# Substitutions in a minibinder against an aldo/keto reductase

The target is an aldo/keto reductase from Propionibacteriales.

Target sequence: MEYRRLGRLGHESSVLIYGAASLWEVTPDVAEASVTAALDAGVNHIDTAASYGVSEERLGGFMPAIRDRVFLASKTNERDAEAAWASINRSLERLRTDRLDLIQLHEVHNQELLDQVTGPGGALEALVRAREEGMVGEARAELSADEAAAVLDALPHEDYQSVYNEKMPI

Starting binder sequence: MTAIEQLAQNYLDSLKEVEKHPDADPYIAREVASDLAFVALANPDNEKVKELYEELKKIYKEYKEREKQ

All structures and binding outcomes here are computed predictions, and none has been measured.

## L7A/N10I/V32L

Predicted binding is much weaker with L7A/N10I/V32L. In the starting binder, L7 and N10 of helix 1 rest on target Y18/A38 and S34, respectively, while V32 of helix 2 meets target A21 and S22. The variant has no reliable pose. Shortening L7 may remove useful hydrophobic packing, though any of the substitutions could be responsible.

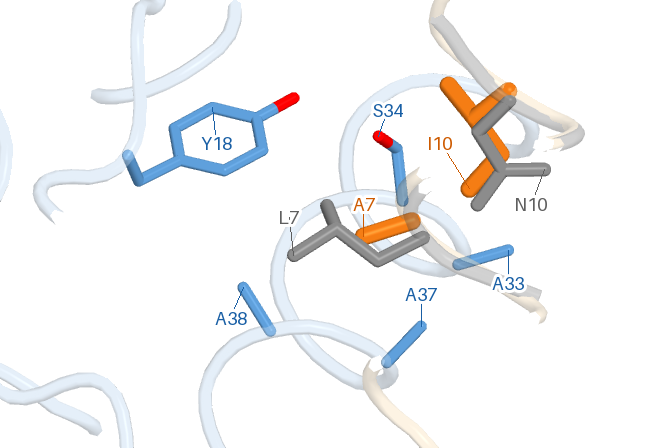
L7A and N10I are overlaid on the earlier pose near target Y18, S34 and A38, with old side chains gray, new ones orange and target residues blue. Here and below, any dashes link polar atoms that lie close in one sampled model; the text follows the consensus of the predictions, so the two can differ.

## H21L/A24Y

H21L/A24Y sends computed binding sharply down. Both positions lie in the binder's loop after helix 1 and originally touch target W24. The new complex is too uncertain to interpret, but a greasy leucine and a bulky tyrosine may fit poorly around that tryptophan.

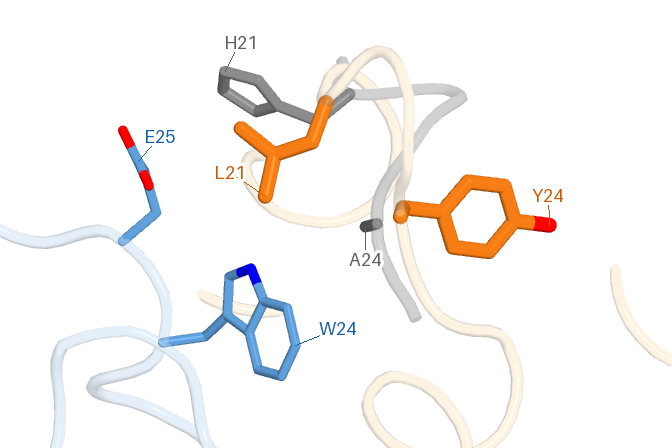
H21L and A24Y are shown with target W24 and E25.

## E31F

With E31F, predicted affinity decreases. The binder's glutamate in helix 2 lies against target A21 and Y52, and the phenylalanine variant cannot be placed with confidence. The site may prefer a flexible, charged side chain to a rigid ring.

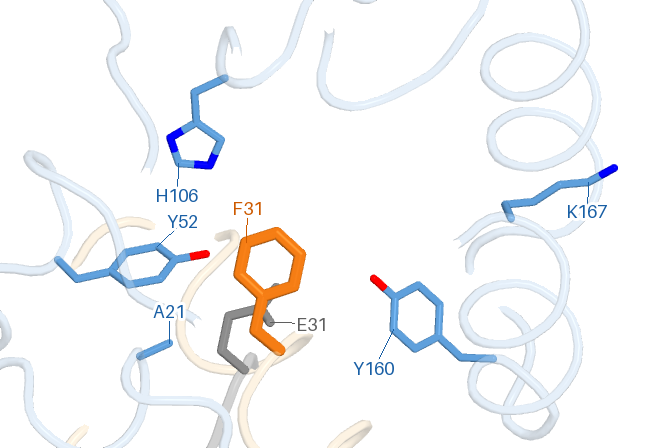
E31F is shown among target A21, Y52, H106 and K167.

## R30K/A37V

R30K/A37V ranks worse than the incumbent, which is still the starting design. In helix 2, binder R30 forms a salt bridge with target E107, while binder A37 has no lasting contact. Lysine keeps the charge with less reach, and valine adds bulk. Without a trustworthy pose, their effects cannot be told apart.

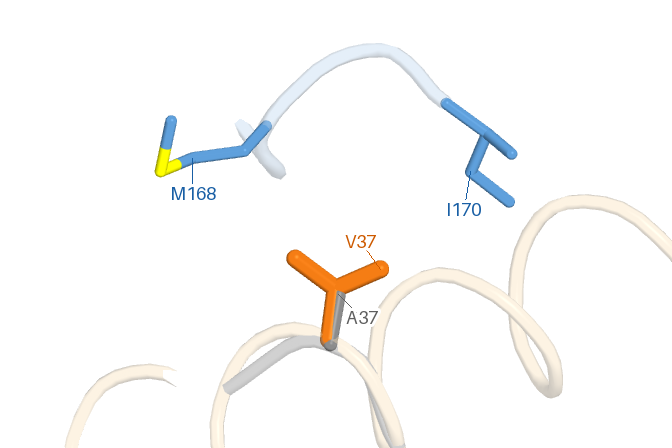
A37V is shown near target M168 and I170.

## H21Y

H21Y alone makes predicted binding far weaker. The binder's histidine sits against target W24, whereas the tyrosine variant finds no dependable placement. Together with the leucine variant, this suggests that the loop needs histidine's compact, polar ring rather than just a hydrophobic or aromatic group.

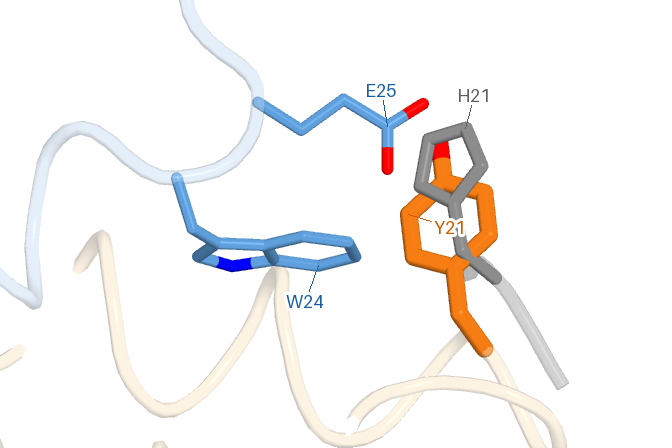
H21Y is shown beside target W24 and E25.

## A3Y

Computed binding drops steeply for A3Y. Binder A3, at the start of helix 1, nestles against target D40 and A41. The variant's docking is uncertain, plausibly because a tyrosine ring cannot fit where the helices approach so closely.

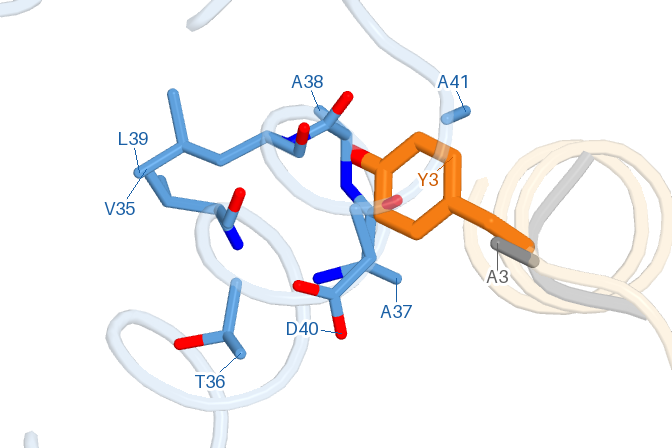
A3Y is overlaid on the earlier pose near target A37, D40 and A41.

## A3L

A3L also ranks far worse. Alanine's fit against target D40 and A41 gives way to a poorly defined complex. Leucine is smaller than tyrosine and not aromatic, so the likely shared problem is simply being larger than alanine.

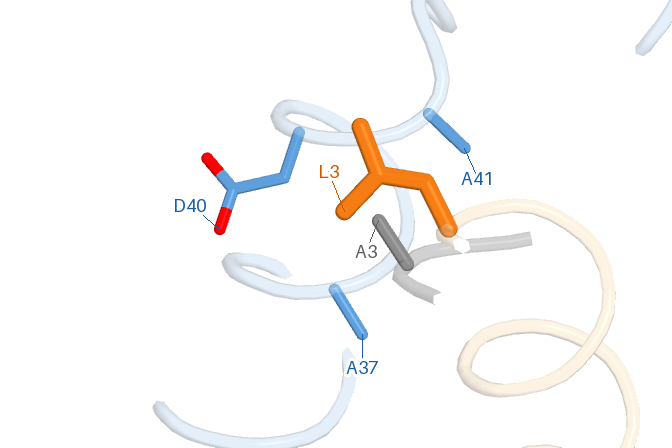
A3L is shown with target A37, D40 and A41.

## A33G

Predicted affinity falls greatly with A33G. Binder A33 has no stable contact with the target and the variant has no convincing pose, so contacts do not explain the result. Glycine's flexibility may destabilize helix 2 at this point.

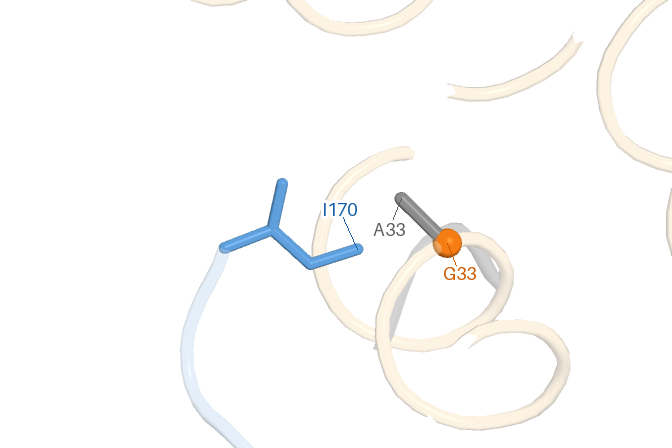
A33G is shown with target I170.

## I28A/V32A

The I28A/V32A variant has much weaker predicted binding. On helix 2, binder I28 lies against target W24 and Y52, and V32 against target A21 and S22. Trimming both probably hollows out this hydrophobic patch, although no reliable structure emerges to show it.

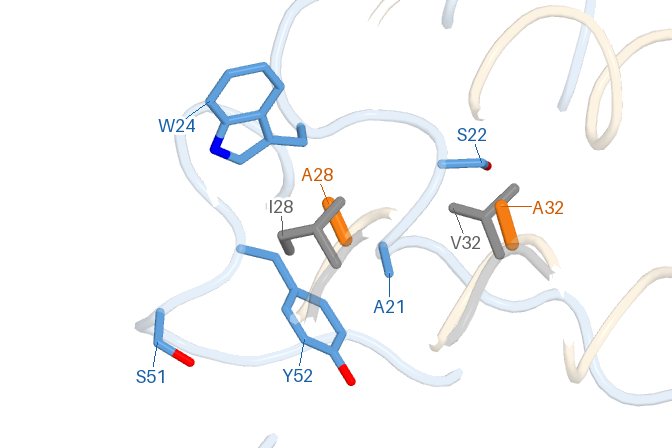
I28A and V32A are overlaid on the earlier pose near target A21, S22, W24 and Y52.

## V32I/A37G

V32I/A37G sends computed binding sharply up, and the variant becomes the incumbent. Binder I32 keeps valine's contact with target S22 but not with A21. Binder G37 grazes target M168, where alanine made no consistent contact.

Isoleucine adds a carbon while keeping the branching near the backbone that leucine and alanine lack. Glycine may let helix 2 approach the target's C-terminal loop, which would also fit the earlier result with valine at 37. Neither substitution is tested alone, so the credit stays with the pair.

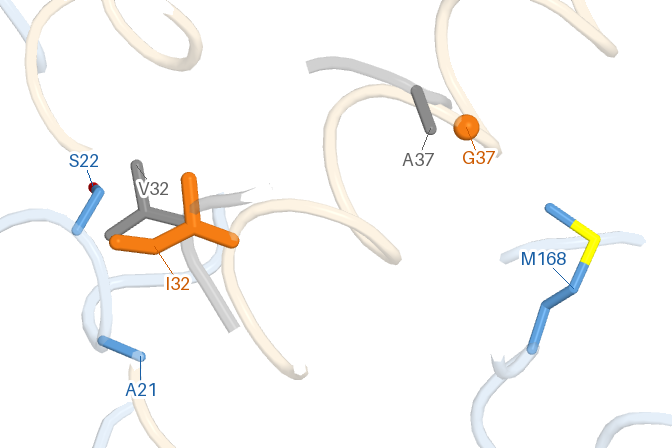
V32I and A37G are shown with target A21, S22 and M168.

## N10D/E31Q/Y60W

N10D/E31Q/Y60W ranks far below the new incumbent. In that incumbent, binder N10 touches target S34, and binder Y60 in helix 3 rests on target I170. Binder E31 meets target A21 and Y52 and forms a salt bridge with K167. The variant's pose is unresolved. Neutral glutamine cannot make that salt bridge, but the added charge at 10 or the larger ring at 60 could matter as much.

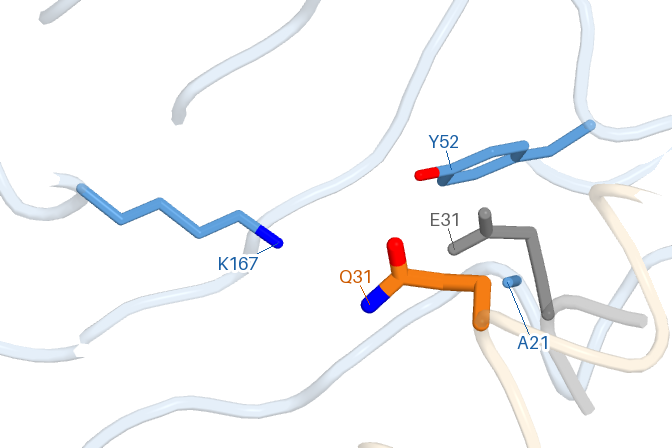
E31Q is shown with target A21, Y52 and K167.

## D25N/R30K/L41V

Predicted binding is essentially unchanged by D25N/R30K/L41V, and the incumbent stays. In the binder's loop, N25 brushes target W24, which aspartate did not steadily reach. K30 gives up arginine's faint contact with target A145. In helix 2, V41 only skims target M168, whereas leucine lay against both Y160 and M168. Binder Y27 also loses target H106. These contacts appear dispensable here, unless gains and losses cancel.

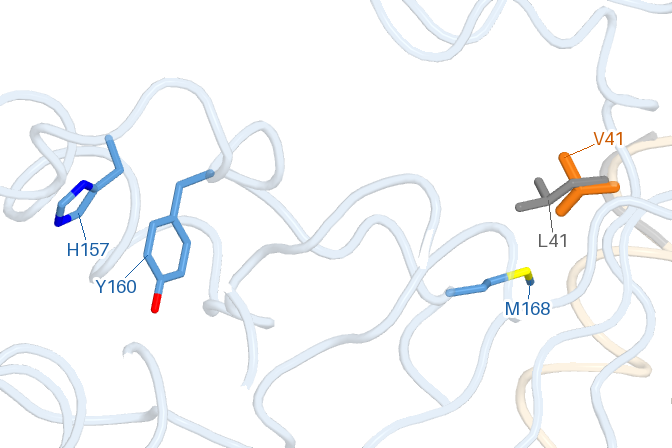
L41V is shown with target H157, Y160 and M168.

## Q6V/R30F/Y60M

Q6V/R30F/Y60M brings a large decrease in predicted affinity. Binder V6 touches target A37 as glutamine did, but F30 has no steady partner in place of A145, and M60 loses tyrosine's contact with target I170. The binder shifts, and its Y27 leaves target Y52 and H106. Losing aromatic packing at separate sites may explain the decline, though no single substitution can be blamed.

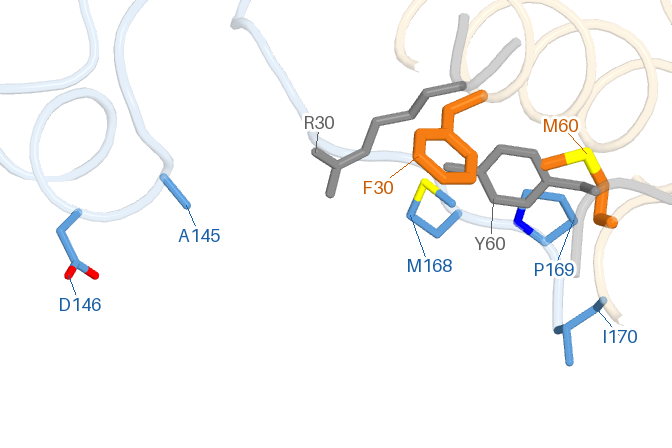
R30F and Y60M are shown with target A145, M168 and I170.

## S14A

S14A strengthens predicted binding and is carried forward. Serine in binder helix 1 both touches target S22 and hydrogen-bonds to its backbone, while alanine keeps only the packing. Alanine favors helices and has no hydroxyl to strip of water on burial, which may outweigh the lost bond.

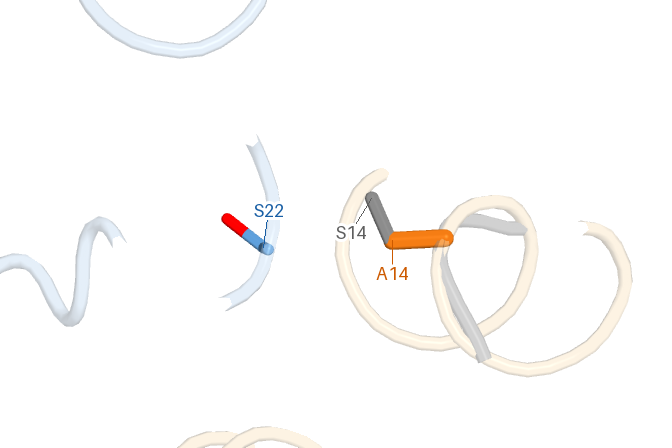
S14A is shown beside target S22.

## A3I/N43I/K57Y

Computed binding goes far down with A3I/N43I/K57Y. In the incumbent, binder A3 fits against target D40 and A41, N43 in the loop after helix 2 grazes target L16, and K57 in helix 3 has no regular contact. The variant cannot be docked reliably. Crowding at position 3 is the likeliest cause, given the tyrosine and leucine results, but the other substitutions may contribute.

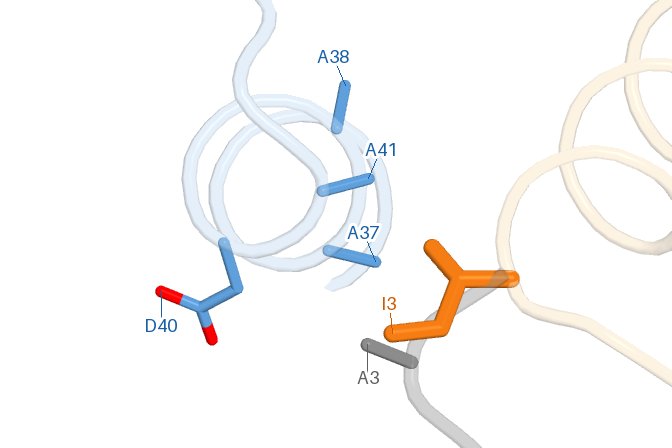
A3I is shown with target A37, A38, D40 and A41.

## E17H/S34D/F38A

E17H/S34D/F38A increases predicted affinity, and this variant takes over as incumbent. Neither binder E17 nor binder S34 had a steady partner. Now H17 in helix 1 rests on target E25 and hydrogen-bonds to its side chain and backbone, while D34 in helix 2 forms a salt bridge with target K167. Binder A38 sits against target N165, whereas phenylalanine only brushed target L16.

Elsewhere, binder D35 gains a hydrogen bond to target N165 and binder L41 reaches target E166, although binder H21 stops packing against E25. Better charge matching and extra room for the target's C-terminal loop plausibly account for the combined gain.

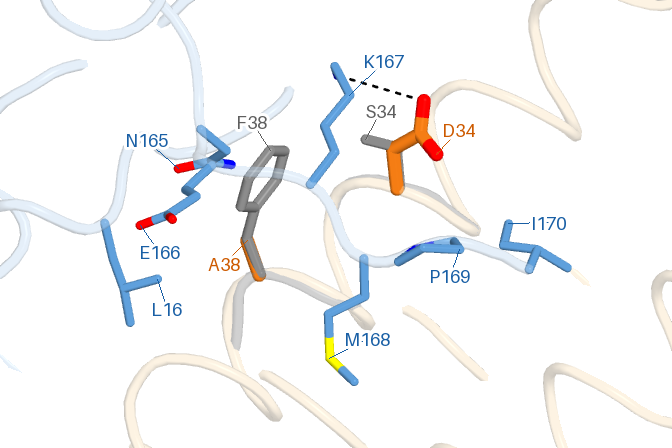
F38A and S34D are shown with target L16, N165, K167 and M168.

## N10V/D35T/Y53P

N10V/D35T/Y53P leaves predicted binding far weaker, so it is not kept. In the incumbent, binder N10 meets target S34, D35 hydrogen-bonds to target N165, and Y53 lies on target M168. No credible pose is obtained. Proline removes the ring and probably disrupts helix 3, but the other substitutions also alter polar side chains at the interface.

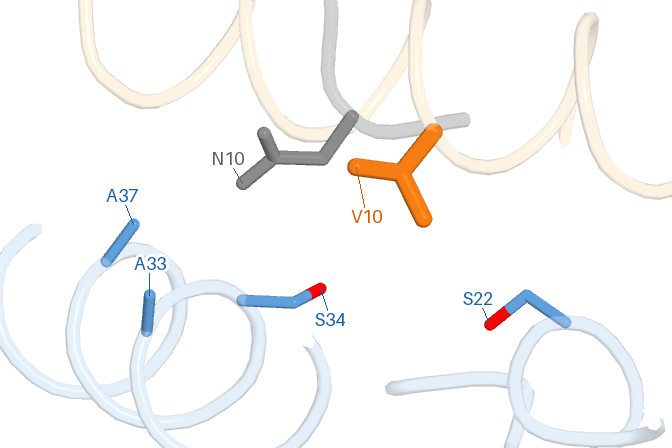
N10V is shown near target A33, S34 and A37.

## What the predictions favor

The best design carries S14A/E17H/V32I/S34D/A37G/F38A. It has a confidently modelled interface and far stronger predicted binding than the start.

Final binder sequence: MTAIEQLAQNYLDALKHVEKHPDADPYIAREIADDLGAVALANPDNEKVKELYEELKKIYKEYKEREKQ

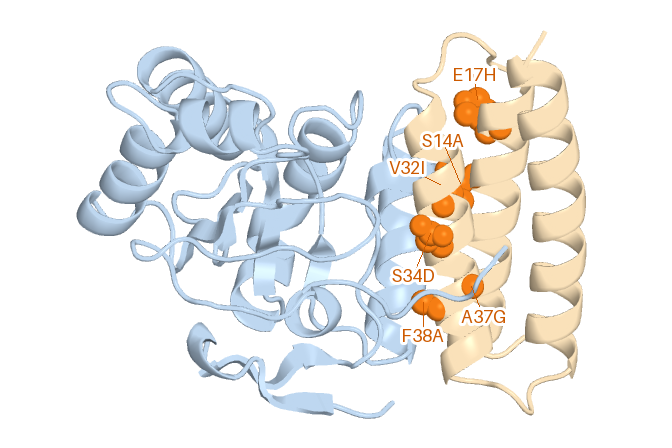
The final complex shows the target in pale blue, the binder in pale orange and the changed side chains as orange spheres.

Along binder helix 1, the predictions favor small alanines at 3, against target D40 and A41, and at 14, against target S22. Binder L7 and Y11 cover target Y18. Binder V18, H21, A24 and I28 surround target W24, with the histidines at 17 and 21 hydrogen-bonding to target E25.

On helix 2, they favor branched hydrophobic side chains at 28 and 32, and glutamate at 31. Facing the target's C-terminal loop, they favor aspartates at 34 and 35 for target K167 and N165, and small residues at 37 and 38. Binder Y53 and Y60 rest on target M168 and I170. Many of these preferences come from combined substitutions or modelled contacts alone.

The clearest things to avoid are bulk at binder position 3, tyrosine at 21, phenylalanine at 31 and glycine at 33. Every variant replacing binder N10 or Y60 also ranks far worse, though always alongside other substitutions.